Target, shikimate kinase from Bacillota: MKNNISLIGMPGAGKSTIGVMLAKRIGRPFIDTDLIIQENQGMLLEEIIEKVGTENFLNIEQDTIMKINTENHIIATGGSVVYRQAAMEKLLSVGDVMYLKLDYEEIESRLGDIKQRGVVIEGNKTLKDLYDERTVLYEKYANIIIDCSGKTPEAIMDEICEKLK

Starting binder, a 69-residue minibinder: MNPRAKNRQKLYLKIARSLQDLVDDEEFFEIVEAIRDVFLRYGGNPETTIRLLKKVLAKHGFDYEDIIR

Co-folded model of the target and the binder:
């Protein structure tokens, strides 16, 4: 076991920020795979998706995950990583997979503000459609689930640390 | 390979680490969420990125040069 902790969840769940907080709390290094993808591709995520399409973006995301060779890291992942079984099996093979769960209403509140700034949702899917589809996958793959709804960051941290005992 | 892109994750983490002892968990979460959003949406333009990072930090009472020192 490489003893990593990978964070999964919807966009807007705060995976990267919670990951930075957790990494400091338990004295571990941290990576954000979305920023790694941007660094590797020399483009923003939205530019990549526009250029190569959703399926090829998911392949790039999977390739990034498959190349992870870290130990004892906190790994913040993108919200779409769960669409690739091989990526999820890799993350489970190298440590825990923790789902930072939020109720739909809380996700909608956070992303609704972002929508006014032009966040693109693929095709004719609504945010609710995306949430319903992905929640099934997050719950399928996670071996630790943290219900973050209505909790302060401090309470979330305490609960995470309790579950990691 | 893009040397500026490599520096973005390092800068993100440096800002987050510098803030952790200066604010409580709730304010930390708010600031770092905003900082990450800058990198995700504007990280391809270094001047815009730094300008927006300065704005986020100043909104919360922090000087960018002090934070990255």
């Amino acid at each position: 076991m490489k003893n990593n902790i990978s964070l999964i969840g919807m966009p807007g769940a705060g995976k990267s920020t919670i990951g930075v907080m957790l990494a400091k709390r338990i004295g571990r290094p941290f990576i954000d795979t979305d920023l790694i993808i941007q660094e590797n591709q020399g483009m923003l995520l939205e530019e990549i998706i526009e250029k190569v399409g959703t399926e090829n973006f998911l392949n790039i995301e999977q390739d990034t995950i498959m190349k992870i060779n870290t130990e004892n890291h906190i790994i913040a992942t993108g919200g779409s990583v769960v669409y690739r079984q091989a990526a999820m099996e890799k993350l489970l093979s190298v440590g825990d997979v923790m789902y930072l769960k939020l109720d739909y209403e809380e996700i909608e509140s956070r992303l609704g503000d972002i929508k006014q700034r032009g966040v693109v949702i693929e095709g004719n899917k609504t945010l609710k459609d995306l949430y319903d589809e992905r929640t099934v996958l997050y719950e399928k793959y996670a071996n630790i689930i943290i219900d973050c709804s209505g909790k302060t960051p401090e309470a979330i941290m305490d609960e995470i640390c309790e579950k990691l005992k | 390979m893009n040397p500026r892109a490599k520096n973005r994750q390092k800068l993100y983490l440096k800002i987050a680490r510098s803030l952790q002892d200066l604010v409580d968990d709730e304010e930390f979460f708010e600031i770092v969420e905003a900082i990450r959003d800058v990198f995700l949406r504007y990280g391809g333009n270094p001047e815009t990125t730094i300008r927006l990072l300065k704005k986020v930090l100043a909104k919360h009472g922090f000087d960018y040069e002090d934070i990255i020192r």

The site ran from target G14 through the helix carrying S16, T17, V20, M21 and K24, along the F30 to D32 strand and on through D34 to L45. Target R110, Q116, R117 and T152 to E154 lay around it. The binder met this surface mainly with its first two helices.

All structures and outcomes here were computed predictions, not laboratory measurements. Each mutant was built on the best design so far, called the parent sequence, and compared with it.

The first mutant changed F to L at position 28 and Y to F at position 42, both in binder helix 2. F28 had rested on target V20 and M21, while Y42 only grazed target L44. With these mutations, the complex was predicted to form less readily. L28 kept target M21 but lost V20, and F42 stayed peripheral. Poorer coverage of the hydrophobic patch was a plausible cause, though the pair did not isolate it.

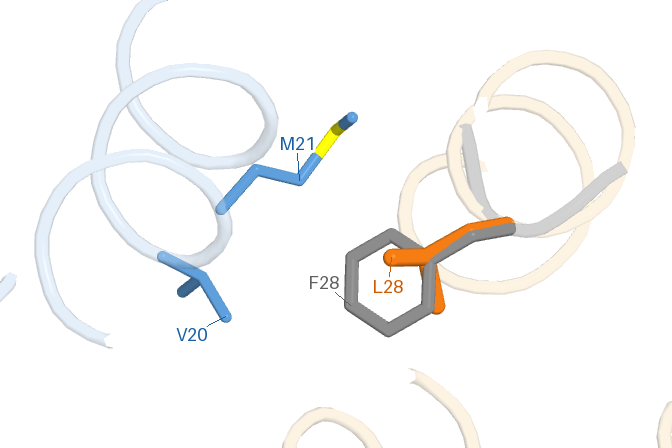
F to L at position 28 beside target V20 and M21, with the old side chain gray, the new one orange and target residues blue. Only one of the repeated predictions is pictured each time, with dashes for its possible hydrogen bonds; the text goes by what most predictions agree on, which may be fewer bonds.

The next mutation was R to K at position 41 in helix 2, where the arginine lay against the like-charged target R117. It left predicted binding about as it was. K41 only brushed target L44 and R117, so lost packing and reduced repulsion may have offset each other.

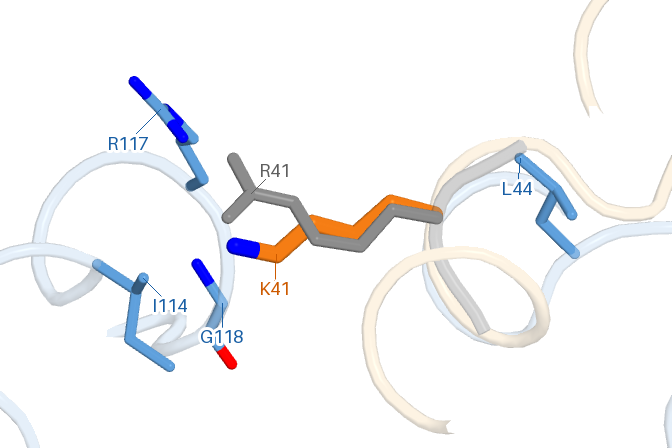
R to K at position 41, with target L44 and R117.

Q to R at position 20 in helix 1 came with D to E at position 25 in helix 2. Q20 had touched target K24, and D25 target M21 and E154. Here the mutations lowered predicted binding sharply. R20 put a positive charge beside target K24, and E25 gained a salt bridge to target R25 but sat near the negative target E154. Repulsion at either position could have contributed.

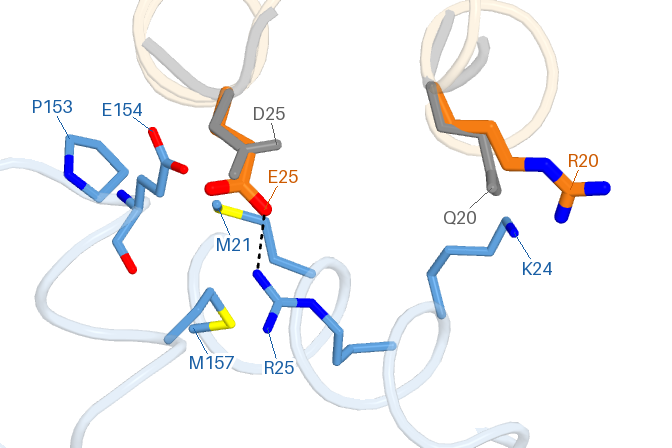
Q to R at position 20 and D to E at position 25, with target M21, K24, R25 and E154.

Another mutant combined L to M at position 13 in helix 1 with F to W at position 39 in helix 2. L13 had packed against target F30, and F39 shared a backbone hydrogen bond with target Q38. With both in place, the binder appeared in the model to fall far short of the parent sequence. M13 moved to target A23 and K24, while W39 kept the hydrogen bond and added target L35. The new side chains may have fitted only by shifting the binder.

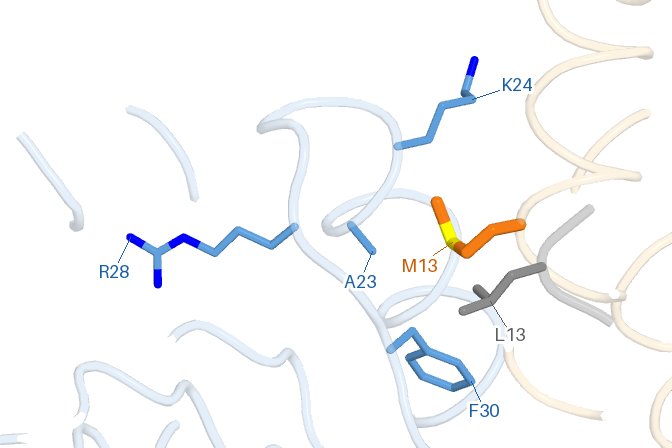
L to M at position 13, with the old binder laid onto the new pose near target A23, K24 and F30.

E to D at position 26 was paired with F to V at position 39. E26, in helix 2, had skimmed target T152 and P153, and F39 had its backbone bond to target Q38. Predicted affinity decreased relative to the parent sequence. D26 remained marginal, and V39 lost the hydrogen bond, which suggested position 39 as the likelier source.

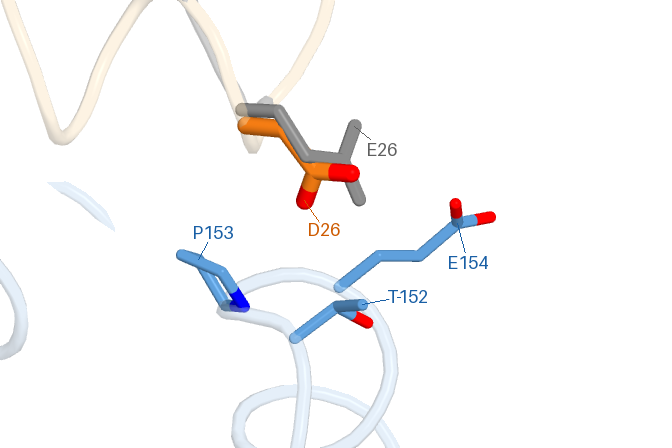
E to D at position 26, with target T152, P153 and E154.

E to H at position 33 replaced a helix 2 glutamate that packed against target T17 and hydrogen-bonded to it. The complex was expected to form less readily. H33 hardly reached target T17 or R117, probably because its ring could not meet the threonine hydroxyl as the flexible carboxylate had.

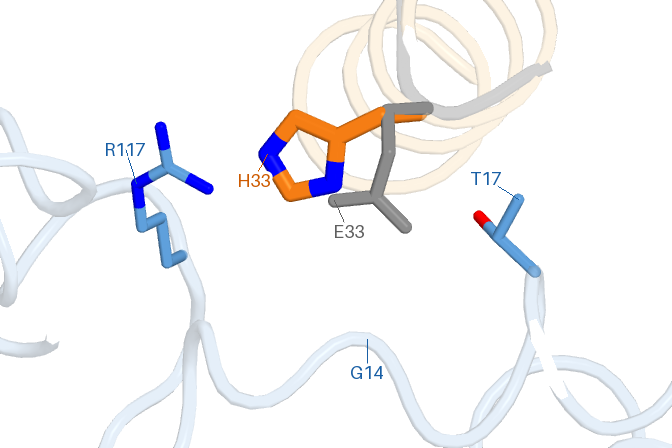
E to H at position 33, with target T17 and R117.

F to Y at position 39 added a hydroxyl to the residue whose backbone bonded to target Q38. This mutation greatly weakened predicted binding. Y39 kept that bond, so the contacts did not explain the loss.

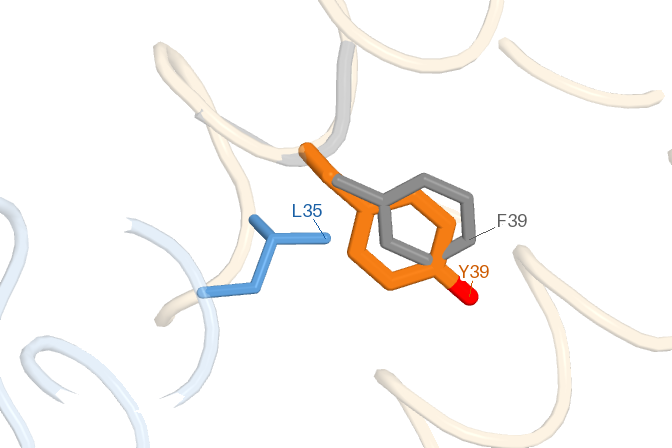
F to Y at position 39, with target L35.

E to L at position 26 came with R to K at position 36. E26 lay at the fringe near target T152 and P153, whereas R36, in helix 2, hydrogen-bonded to target S16 and formed salt bridges with target D32 and D34. Here the pair lowered predicted binding. L26 only grazed target P153. K36 touched target S16 and L35 and kept the D32 bridge, but lost the other polar links. Lysine may have suited this patch less well, though neither mutation was tested alone.

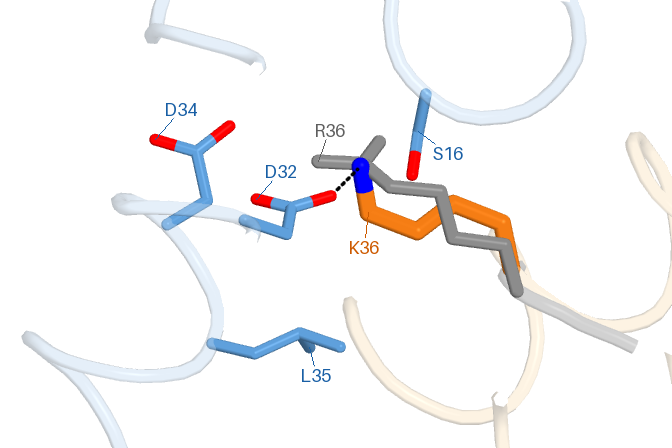
R to K at position 36, with target S16, D32, D34 and L35.

F to Q at position 29 replaced a helix 2 ring nestled among target G14, T17, I18 and P153. With glutamine in place, the binder was predicted to bind far more weakly than the parent sequence. Q29 touched only target T17, and binder R36 lost its hydrogen bond to target S16. The ring probably both filled a largely nonpolar hollow and steadied the helix against the target.

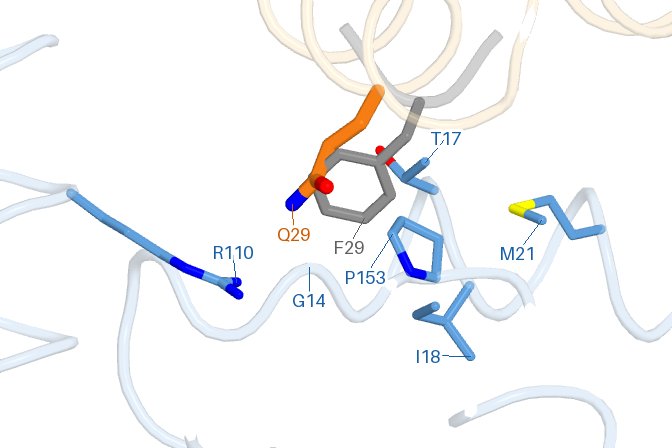
F to Q at position 29, with target G14, T17, I18 and P153.

Q to K at position 9 altered a helix 1 residue that hydrogen-bonded to the backbone of target D32 and shared a backbone bond with target E39. Computed affinity decreased. K9 formed a salt bridge with target E39 but lost those bonds. An exposed charge pair was apparently a poor substitute for an amide anchored to the strand.

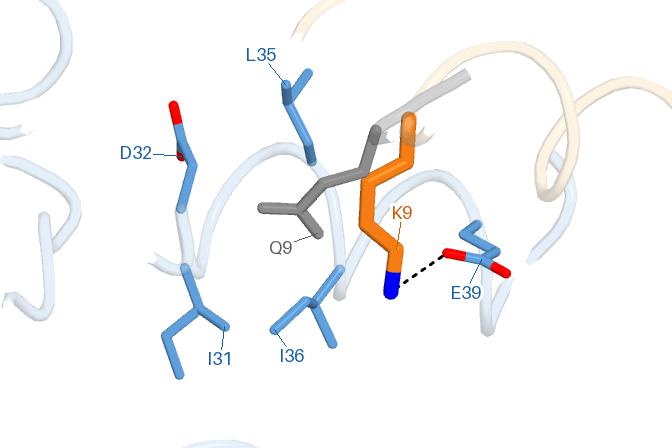
Q to K at position 9, with target D32 and E39.

The next mutant carried L to F at position 13 and F to Y at position 39, whose original residues contacted target F30 and Q38 respectively. Its complex was predicted to form much less readily. F13 spread over target V20, A23 and F30, and Y39 added target L35. Since Y39 alone had caused a large drop, little could be concluded about F13.

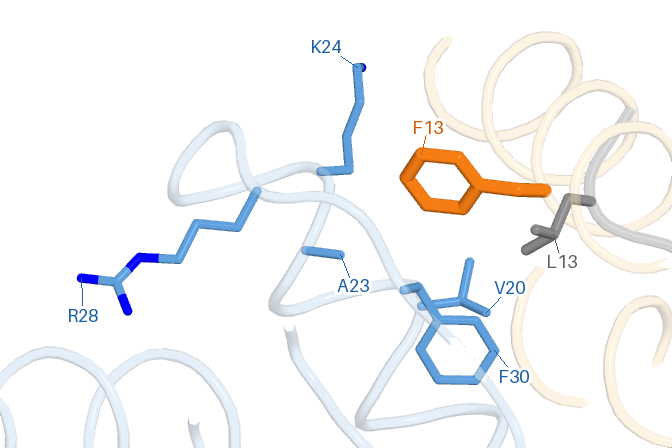
L to F at position 13, with target V20, A23 and F30.

G to M at position 44 put a side chain in the loop after helix 2, where glycine had scarcely touched target L44. The mutation strengthened predicted binding, and this mutant became the parent sequence. M44 lay across target Q38, G42, M43 and L44, while binder R8 gained a salt bridge to target E39. The flexible, nonpolar side chain likely covered surface that glycine had left open.

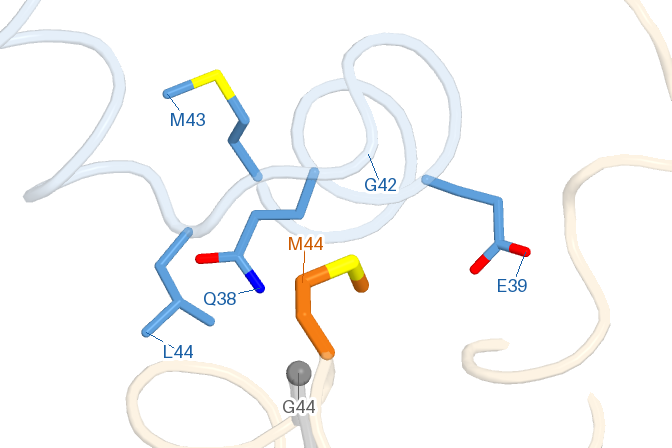
G to M at position 44, with target Q38, G42, M43 and L44.

V to L at position 32 was combined with L to I at position 40, both in helix 2. V32 had rested on target T17, and L40 on target L45. Here the mutations raised predicted binding, and both were carried forward with M44 as the new parent sequence. L32 reached target V20 as well as T17, and I40 packed against target R117. Fuller hydrophobic packing may have helped, but the credit could not be divided.

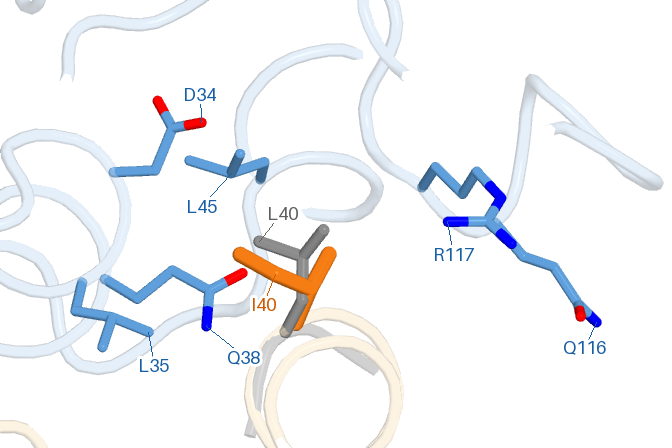
L to I at position 40, with target L45 and R117.

L to V at position 13 came with R to Y at position 36. L13 had touched target F30, and R36 had bonded to target S16, D32 and D34. With these in place, the modelled binder roughly matched the parent sequence, which was kept. V13 nearly lost target F30, but binder Y12 now touched it. Y36 packed on target S16, D32 and L35 and hydrogen-bonded to D32, perhaps making up for the lost salt bridges.

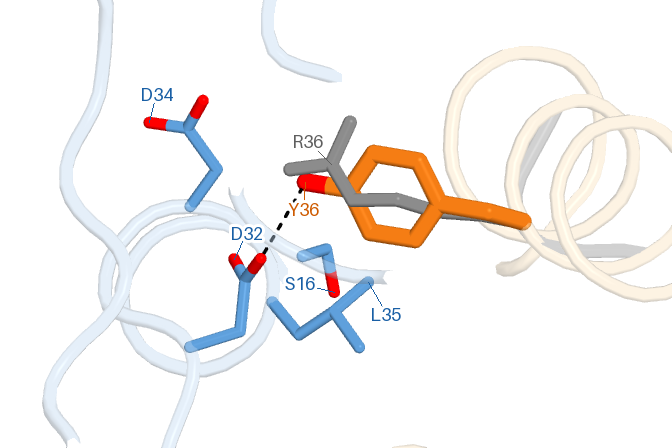
R to Y at position 36, with target S16, D32, D34 and L35.

R to E at position 17 was paired with R to K at position 41. In this parent sequence, R17 in helix 1 had no consistent target contact, and R41 hydrogen-bonded to target Q116. Predicted affinity was maintained, and neither mutation was adopted. E17 stayed clear of the target, and K41 touched target Q116 without the hydrogen bond, suggesting that neither position contributed much.

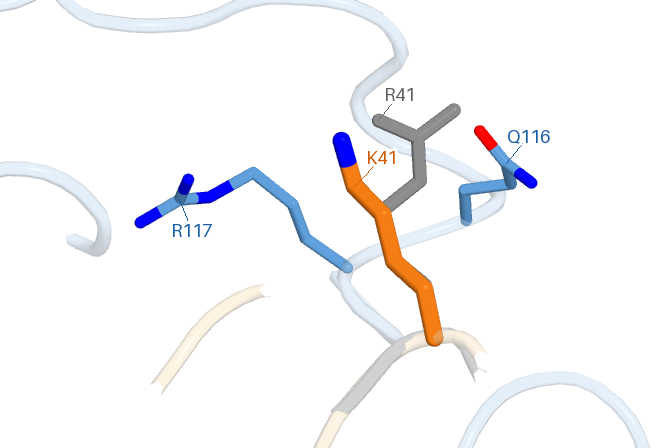
R to K at position 41, with target Q116 and R117.

I to W at position 40 enlarged the residue lying against target R117. The complex was predicted to form less readily. W40 instead contacted target D32, D34 and L35, hydrogen-bonding to D34, while binder F29 lost target G14. The bulky ring may have crowded the acidic patch and nudged helix 2 out of place.

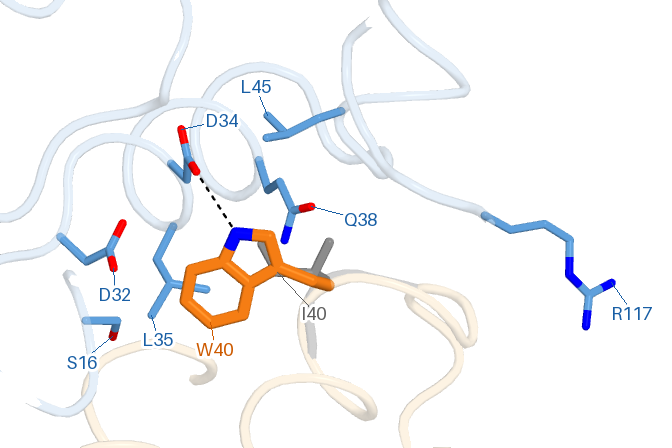
I to W at position 40, with target D32, D34, L35 and R117.

M to F at position 1 came with D to N at position 37. The terminal M1 had no lasting target contact, and D37 in helix 2 formed a salt bridge with target R117. These mutations left predicted binding essentially unchanged and were not kept. Neither new residue held a steady contact, so the bridge appeared dispensable.

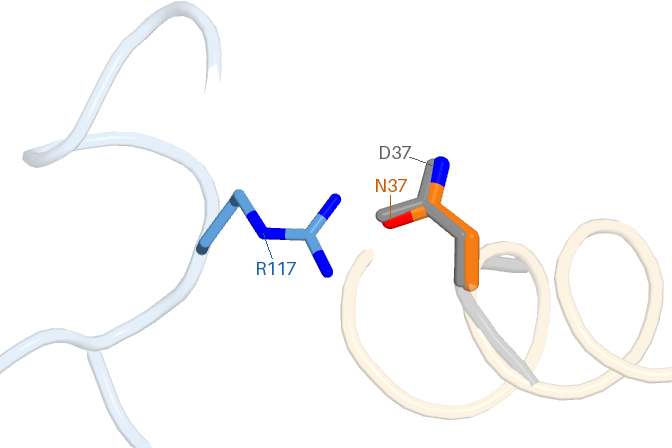
D to N at position 37, with target R117.

F to L at position 28 was then made alone, replacing the ring on target V20 and M21. Here the mutation lowered predicted binding. L28 again kept only target M21, and binder Y12 and D21 lost their links to target S16, L35 and K24. As the first mutant had suggested, leucine seemed too small to span the patch.

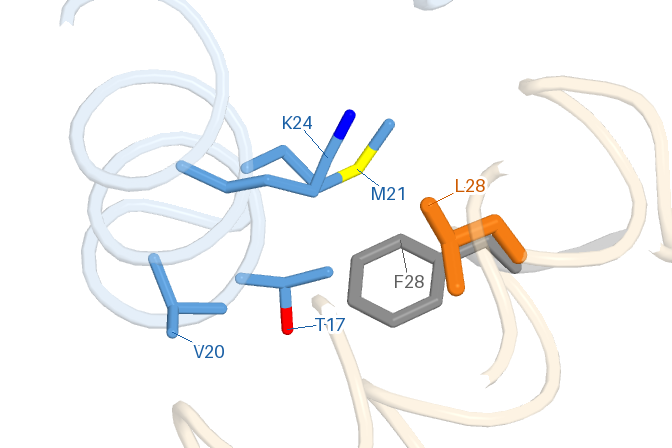
F to L at position 28, with target V20 and M21.

The best design carried V to L at position 32, L to I at position 40 and G to M at position 44. Its interface was confidently modelled, and it was predicted to bind far better than the starting binder.

Final binder: MNPRAKNRQKLYLKIARSLQDLVDDEEFFEILEAIRDVFIRYGMNPETTIRLLKKVLAKHGFDYEDIIR

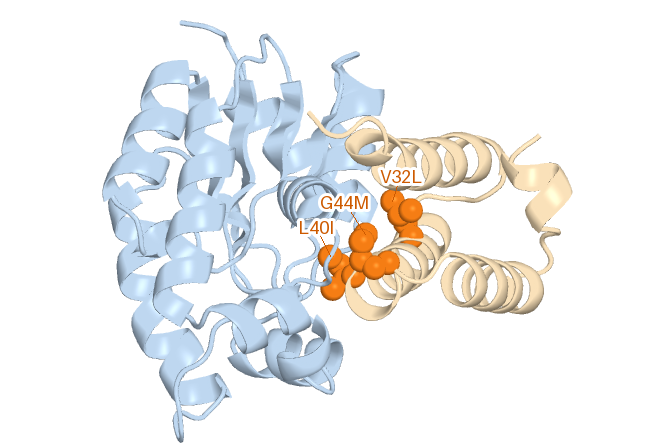
The final complex, with the target pale blue, the binder pale orange and side chains that differ from the start as orange spheres.

Overall, the predictions favored nonpolar coverage of the target surface from G14 to M21, with phenylalanine at binder positions 28 and 29. They also favored methionine at binder position 44 against the target G42 to L44 loop, and the aliphatic pair of binder L32 and I40. Among polar contacts, they preferred binder Q9 on the backbone of target D32 and binder E33 on target T17. Binder position 36, facing target S16, D32 and D34, suited arginine, with tyrosine tolerated in a double mutant. Binder positions 1, 17, 37 and 41 appeared permissive.

The predictions argued against a smaller or polar residue in place of binder F28 or F29, tryptophan at binder position 40, and, more tentatively, like charges near target K24 and E154. They also favored keeping binder F39, since every mutant that replaced it fared worse, even when the only change was an added hydroxyl.